# Design review: a minibinder against SPT4

The binder covers three neighboring surfaces of a rosid homolog of transcription elongation factor SPT4: an N-terminal loop, an exposed strand edge, and a helix bearing arginines and tryptophans.

Target sequence: MASAPAQIPTSFGHELRACLRCRLVKTYDQFRESGCENCPFFKMDEDHERVVECTTPNFNGIISVMDPARSWAARWLRIGRFVPGCYTLAVSEALPEDLQNLCEEERVQYAPPKRV

Starting binder, 68 residues: SKYYKKQKKFAEKLAKEAEKKGWRVLRLNAKPDKELSKEEKEEIKKALKEFIKTKKKKALVIDFVPPN

This is the structural model for those sequences.
Amino acid sequence: MASAPAQIPTSFGHELRACLRCRLVKTYDQFRESGCENCPFFKMDEDHERVVECTTPNFNGIISVMDPARSWAARWLRIGRFVPGCYTLAVSEALPEDLQNLCEEERVQYAPPKRV
Amino acid sequence: SKYYKKQKKFAEKLAKEAEKKGWRVLRLNAKPDKELSKEEKEEIKKALKEFIKTKKKKALVIDFVPPN
């Protein structure tokens, strides 16, 4: 197995948040405890402010993806290169600009959500 | 594998909760990408676009591609 899968959400409800870069869905506590498995450079673990800045409760839909690399749906959703996990179909907010700059410094991709 | 069993169990629990609340649930019994026809890909895309548009209902998609 090439990379470790993400934590699986421990509950279903208002405590779920989505990472603004990769759209991974976990609870606030899971992000606070271990950060985002796709985005270690955000350093969310043990940092309330970073969790709030890098994640959003405002997302639409959840997809449970067991093999992103072999899933057409995952590729169409632009999560095919991320670890197995639960992801949102869409977020409403963009990653804050200073964190977008961090993504560029780390040489990782970020695509803002489409605007209507 | 152990991860796949955990994820399947979570997805089933999530689907049960979603159905109880009147949410829409879509199970993609998706083949690996290279086994899908153009028509199948268009149907998946159409379904996902519809789920993204559903603002007031939570939508759940389960994408199960069996391990090799």

All structures and binding changes here are predicted, not measured.

The binder's first helix lies against target I8 and F12, its second strand pairs with target I62 and S64, and its second helix covers target W72 and W76. Each variant modifies the working design, meaning the best so far. Residues are the binder's unless marked as the target's.

## The strand pairing and its flanks

The first variant combines K41W and A59D. K41 rests on target W72, and A59 pairs with the backbone of target I62. The mutations are expected to weaken binding. D59 keeps the pairing, but W41 finds no stable contact, and P32 and D33 release target R70. A disturbed binder loop may be responsible.

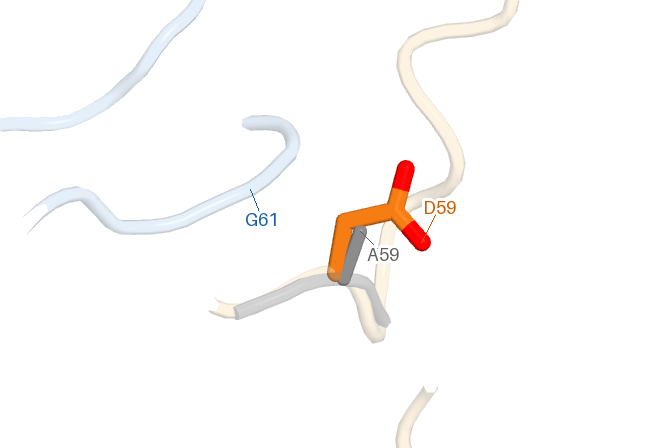
A59D near target G61, with the old side chain gray, the new one orange and the target blue. The close-ups each come from a single predicted structure, whose polar contacts are dashed; the text goes by what most predictions agree on, which may be fewer bonds.

L48A shortens a leucine touching target A73, W76 and L77, while D63P replaces an aspartate hydrogen-bonded to target S64 and S71. Compared with the working design, this variant shows a loss of predicted affinity. A48 reaches only target W76, and P63, lacking a backbone NH and a carboxylate, makes neither bond. Either loss could matter.

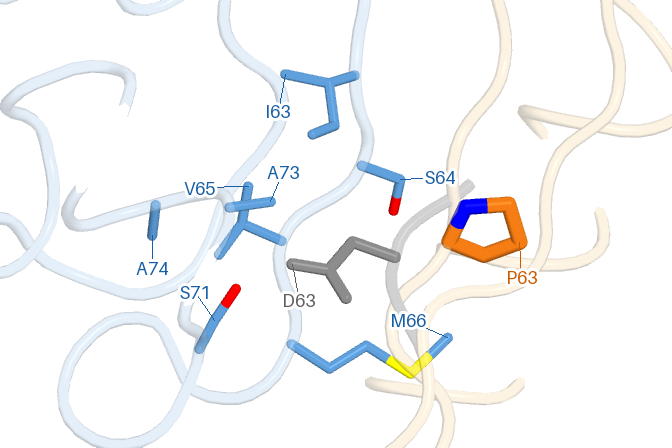
D63P beside target I63, S64 and S71.

Consider Y3I with A59Y. Y3 touches target P5, I8 and P84, and A59 pairs with target I62. Predicted binding is about unchanged. I3 only grazes target P5 and Y59 keeps the pairing, suggesting that the contacts of Y3 are dispensable.

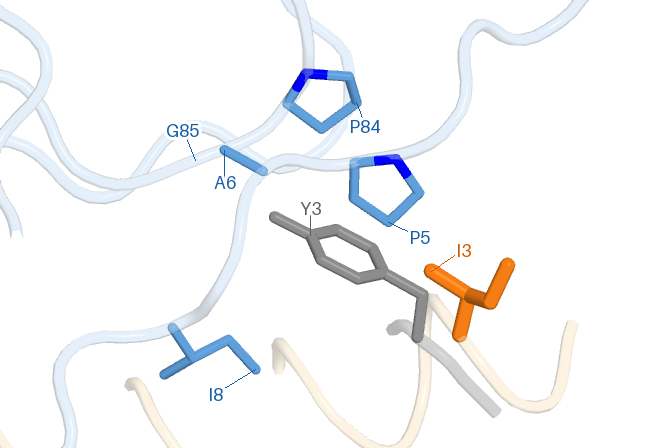
Y3I near target P5, I8 and P84.

Y3V replaces the same tyrosine, and V65Y replaces a valine lying against target D67, R70 and S71. Together they are expected to leave binding much as it is. V3 retains target P5. Y65 gains a hydrogen bond to the backbone of target R70 as P66 loses its bond to that residue, possibly an even trade.

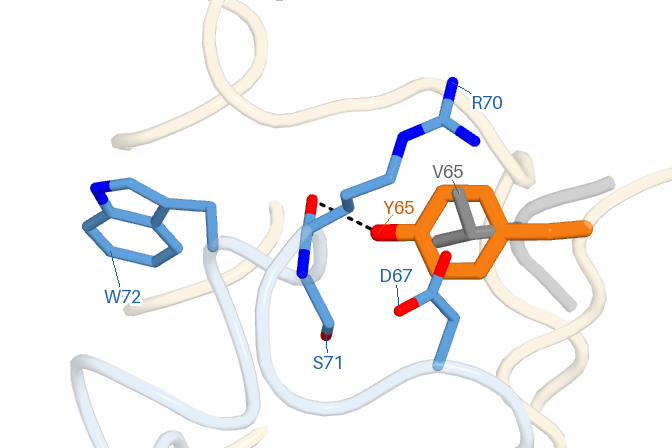
V65Y among target D67, R70, S71 and W72.

Y4R and Q7H alter two neighbors of target M66; Q7 also touches target I8 and bonds to the backbone of target V65. Against the working design, computed affinity is about the same. R4 scarcely reaches target M66, and H7 keeps the packing without the bond, so neither diminished contact appears essential.

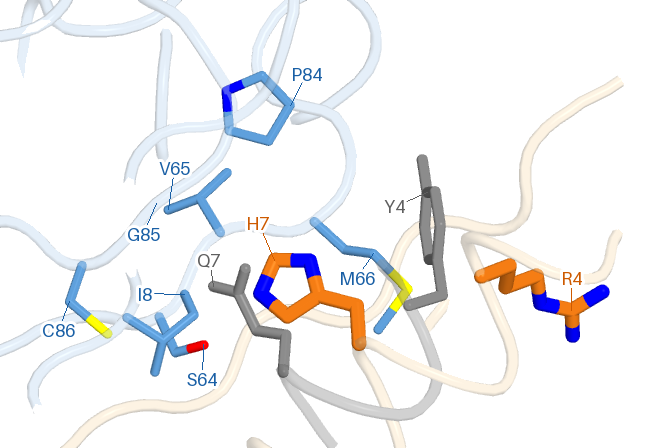
Q7H and Y4R near target I8, V65 and M66.

Next come K6W and V61I. K6 brushes target I8, while V61 pairs with target I62 and S64 and touches target I63. Modelled binding stays about level. W6 has no lasting contact, and I61 keeps the pairing while adding target L89. Packing lost at Y4 and F10 may offset the gains.

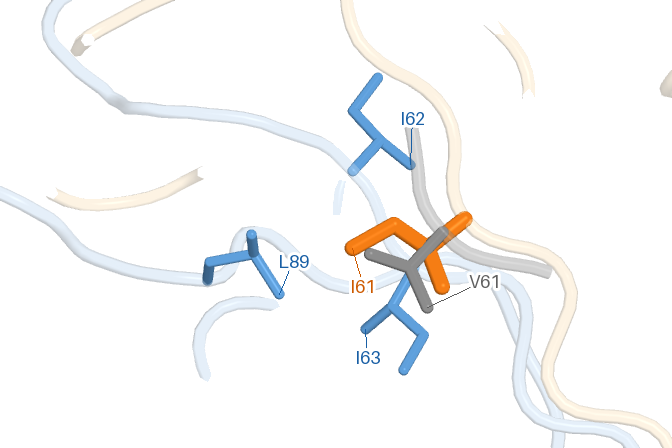
V61I beside target I62, I63 and L89.

## The target helix and adjoining hydrophobic surface

K49W replaces a lysine resting on target W76, and N68E an asparagine hydrogen-bonded to target R70. The pair is expected to improve binding greatly, and both mutations enter the working design. W49 lies against target W76, and E68 forms a salt bridge with target R70. Broader aromatic contact and charge pairing are both plausible causes, and their shares cannot be separated.

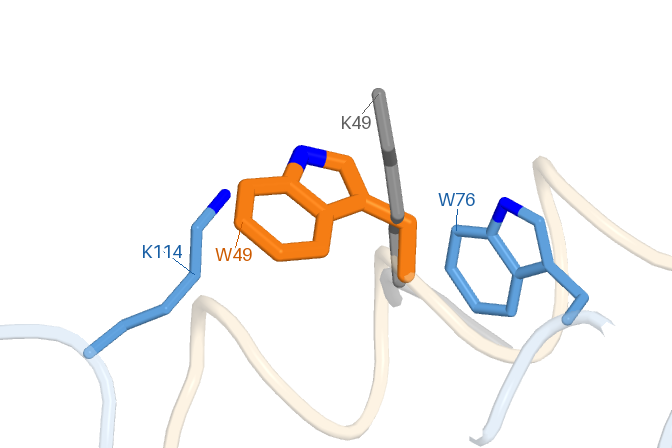
K49W with target W76 and K114.

L48R and V61M change the leucine against target A73, W76 and L77 and the valine against target I63. Relative to the working design, predicted affinity falls sharply. M61 adds target L89, but R48 loses target A73 and W49 leaves target W76. A charge in this nonpolar patch is probably costly, though methionine may also crowd it.

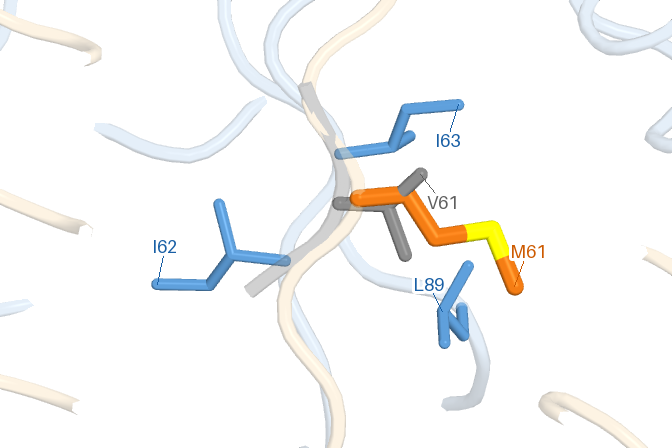
V61M beside target I62, I63 and L89.

Take W23M with F51E. W23 touches target F12 and I62, and F51 touches target L89. The pair badly hurts predicted binding. M23 retains only target F12, while E51 stays against target L89. Removing two aromatic rings and placing a carboxylate beside leucine likely weakens hydrophobic packing.

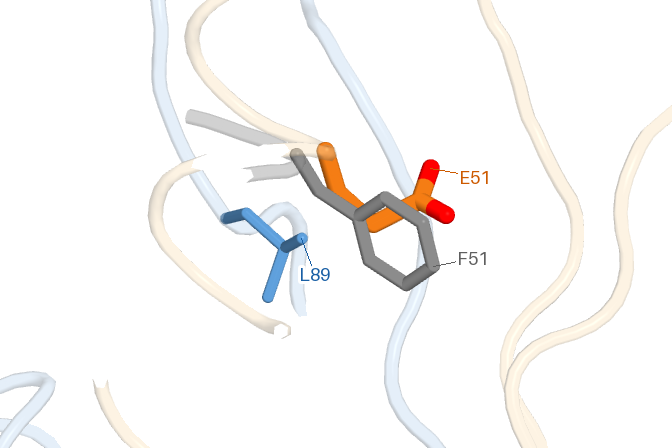
F51E against target L89.

K45V replaces a lysine spanning target W72 and W76, and V65I enlarges a valine on target R70 and S71. These mutations are expected to weaken binding. Both new residues keep those partners, so the contacts explain little; valine's low helix propensity may contribute.

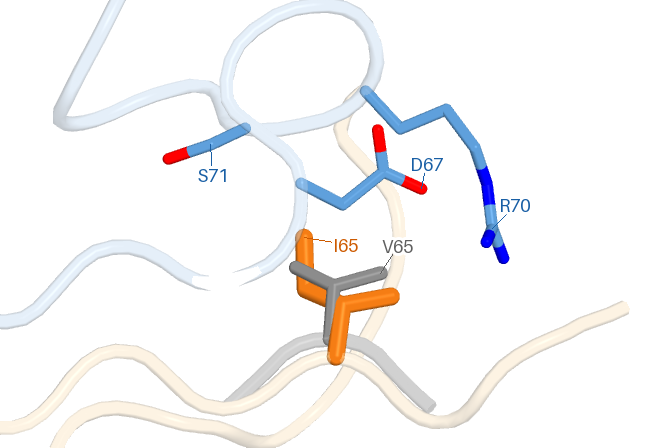
V65I near target D67, R70 and S71.

## Around target M66, W72 and the strand edge

Q7F changes a glutamine touching target I8 and M66, while D33E lengthens an aspartate that contacts target R70 and W72 and forms a salt bridge with target R75. Compared with the working design, the variant shows a large loss of computed affinity. Both positions keep their partners, but P32 and the E68 salt bridge disengage from target R70, perhaps reflecting shifted loops.

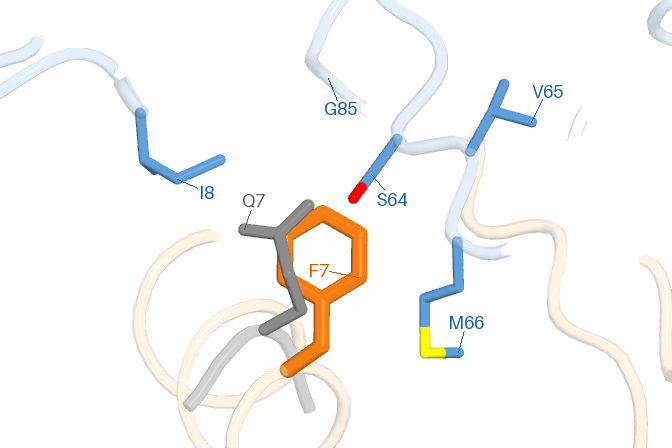
Q7F near target I8, M66 and G85.

Turn to Y4F and K45T, where Y4 touches target M66 and K45 spans target W72 and W76. Predicted binding suffers. F4 keeps its contact, and T45 hydrogen-bonds to target W72 while still touching target W76. The E68 salt bridge disappears, which may outweigh the new bond.

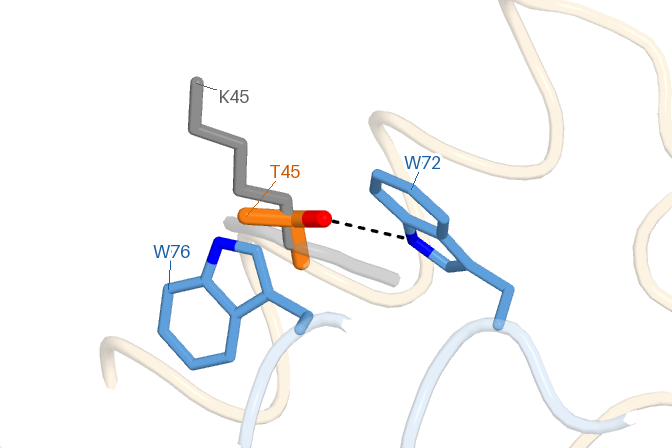
K45T beside target W72 and W76.

Y4R, at the contact with target M66, now accompanies D63N. D63 bonds to target S71 and to the backbone of target S64 and M66. The pair is expected to weaken binding severely. R4 only skims target M66, and N63 loses the backbone bond to it. Since Y4R is tolerated in an earlier variant, D63N is the likelier cause, though it is not tested alone.

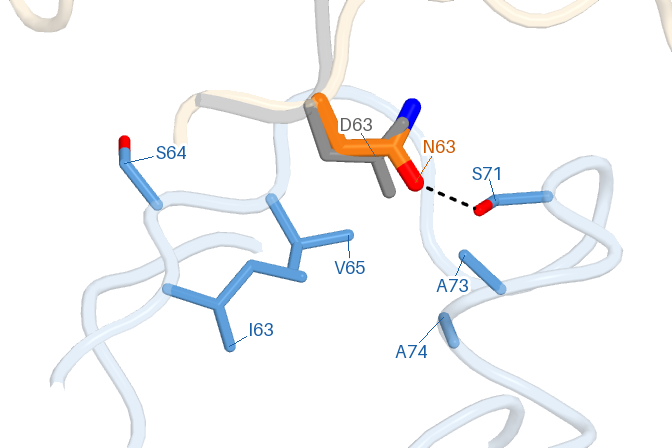
D63N among target I63, S64 and S71.

A59K and I62N both alter the binder's strand, where A59 pairs with target I62 and binder I62 grazes target S64. Against the working design, modelled affinity drops steeply. K59 and N62 add hydrogen bonds to target N60 and S64, respectively, but L48 loses target L77 and W49 loses target W76. The polar gains apparently cannot repay the lost packing.

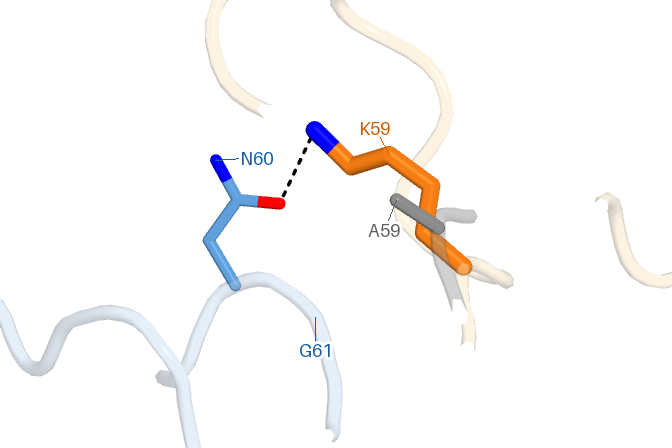
A59K near target N60 and G61.

Now take D33S and K45I, replacing the salt-bridge partner of target R75 and the lysine across target W72 and W76. Predicted binding is much poorer. I45 retains both tryptophans, while S33 keeps the backbone bond to target R70 but loses the bridge. The missing charge and a β-branched residue in the helix may both contribute.

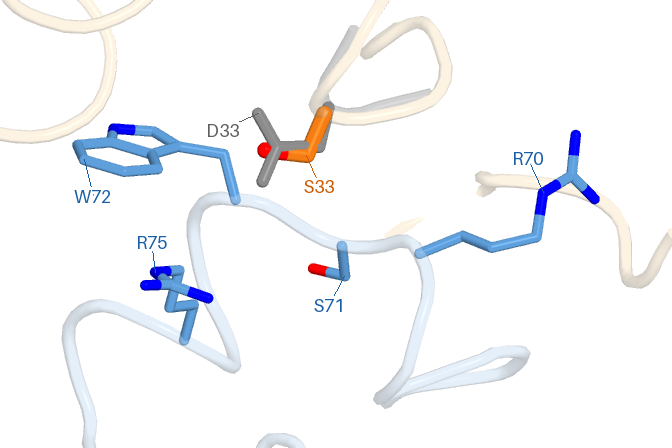
D33S with target R70, W72 and R75.

## The target's N-terminal loop

F10Q removes a ring from target I8 and P9, and L60F enlarges a leucine on target I62. The mutations are expected to improve binding, and both join the working design. Q10 retains target I8, F60 spans target F12 and I62, and L14 gains target S11. The new ring may fill space between the target's loop and strand, although a resettled first helix could also help.

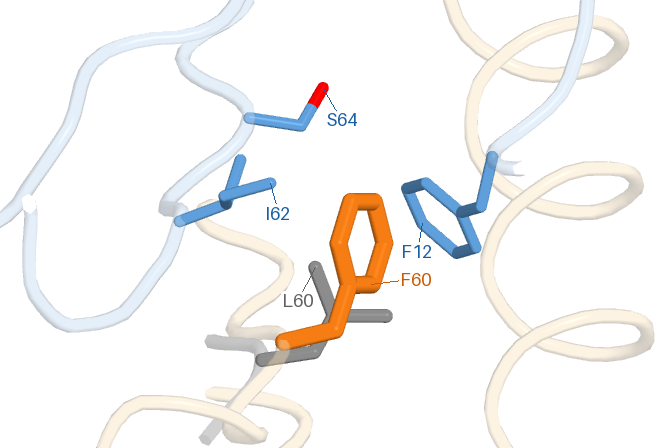
L60F with target F12, I62 and S64.

L14K changes a leucine on target S11 and F12, and K57R a lysine paired with the backbone of target G61. Compared with the working design, the variant shows far lower predicted affinity. K14 touches target I8 and F12 and bonds to the backbone of target P9, but R57 loses steady contact, and Y3 and Q7 leave target P5. Charge beside target F12 or the lost pairing could be responsible.

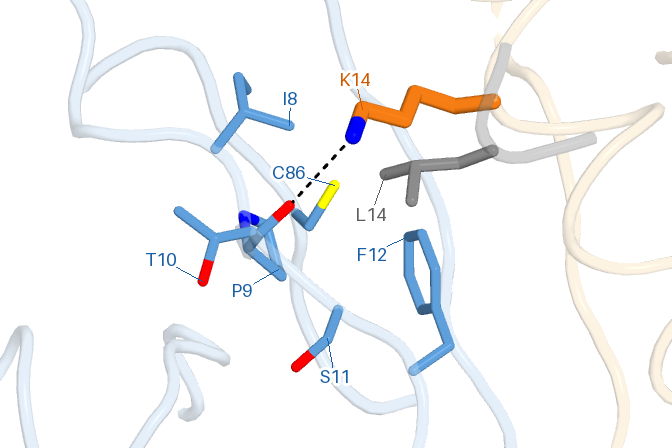
L14K near target I8, P9 and F12.

Consider Q7Y with D33E. Q7 touches target P5 and M66, and D33 engages target R70, W72 and R75. The pair hurts predicted binding. Y7 gains hydrogen bonds to target S64, V65 and G85, and E33 keeps its partners, so the contacts do not explain the result. Both variants with D33E also carry an aromatic residue at position 7, leaving either change suspect.

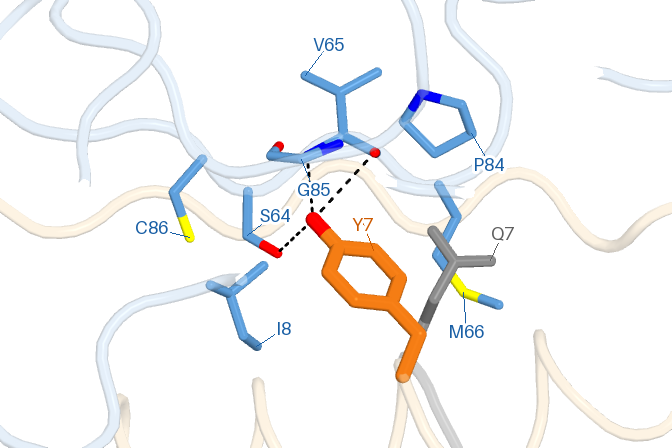
Q7Y among target I8, S64, V65, M66 and G85.

## The whole interface

The best design carries F10Q, K49W, L60F and N68E, and is predicted to bind far better than the starting binder, with a confidently modelled interface.

Final sequence: SKYYKKQKKQAEKLAKEAEKKGWRVLRLNAKPDKELSKEEKEEIKKALWEFIKTKKKKAFVIDFVPPE

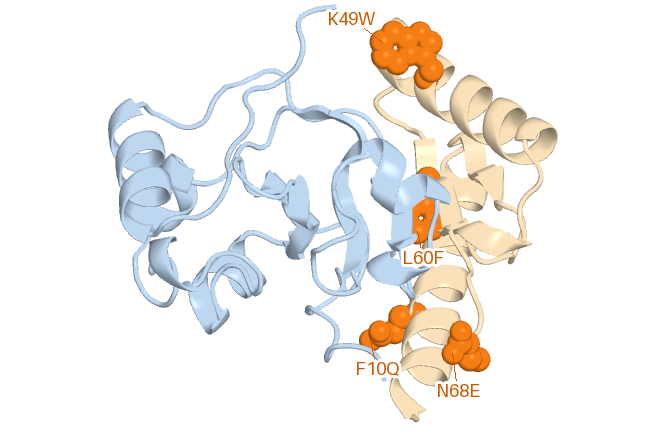
The final complex, with the target pale blue, the binder pale orange and side chains that differ from the start as orange spheres.

The predictions favor a binder strand that pairs with target I62 and S64 through positions 59, 61 and 63, with aspartate at 63 reaching target S71. Around it they favor hydrophobic cover: L14, W23 and F60 at target F12, L48 and W49 at target W76, and F51 at target L89. Acidic residues suit the target's arginines, with D33 at target R75 and E68 at target R70, while lysines at 41 and 45 suit target W72. Position 3 tolerates smaller side chains, and position 10 accepts glutamine alongside F60.

The predictions disfavor charge at 14, 48, 51 or 59, β-branched residues at 45, aromatics at 7, and replacement of D33 or D63. Because mutations come in pairs, each single-position preference is an inference. Extra hydrogen bonds alone are a poor guide: the favored designs keep the strand paired and the target's aromatic residues covered.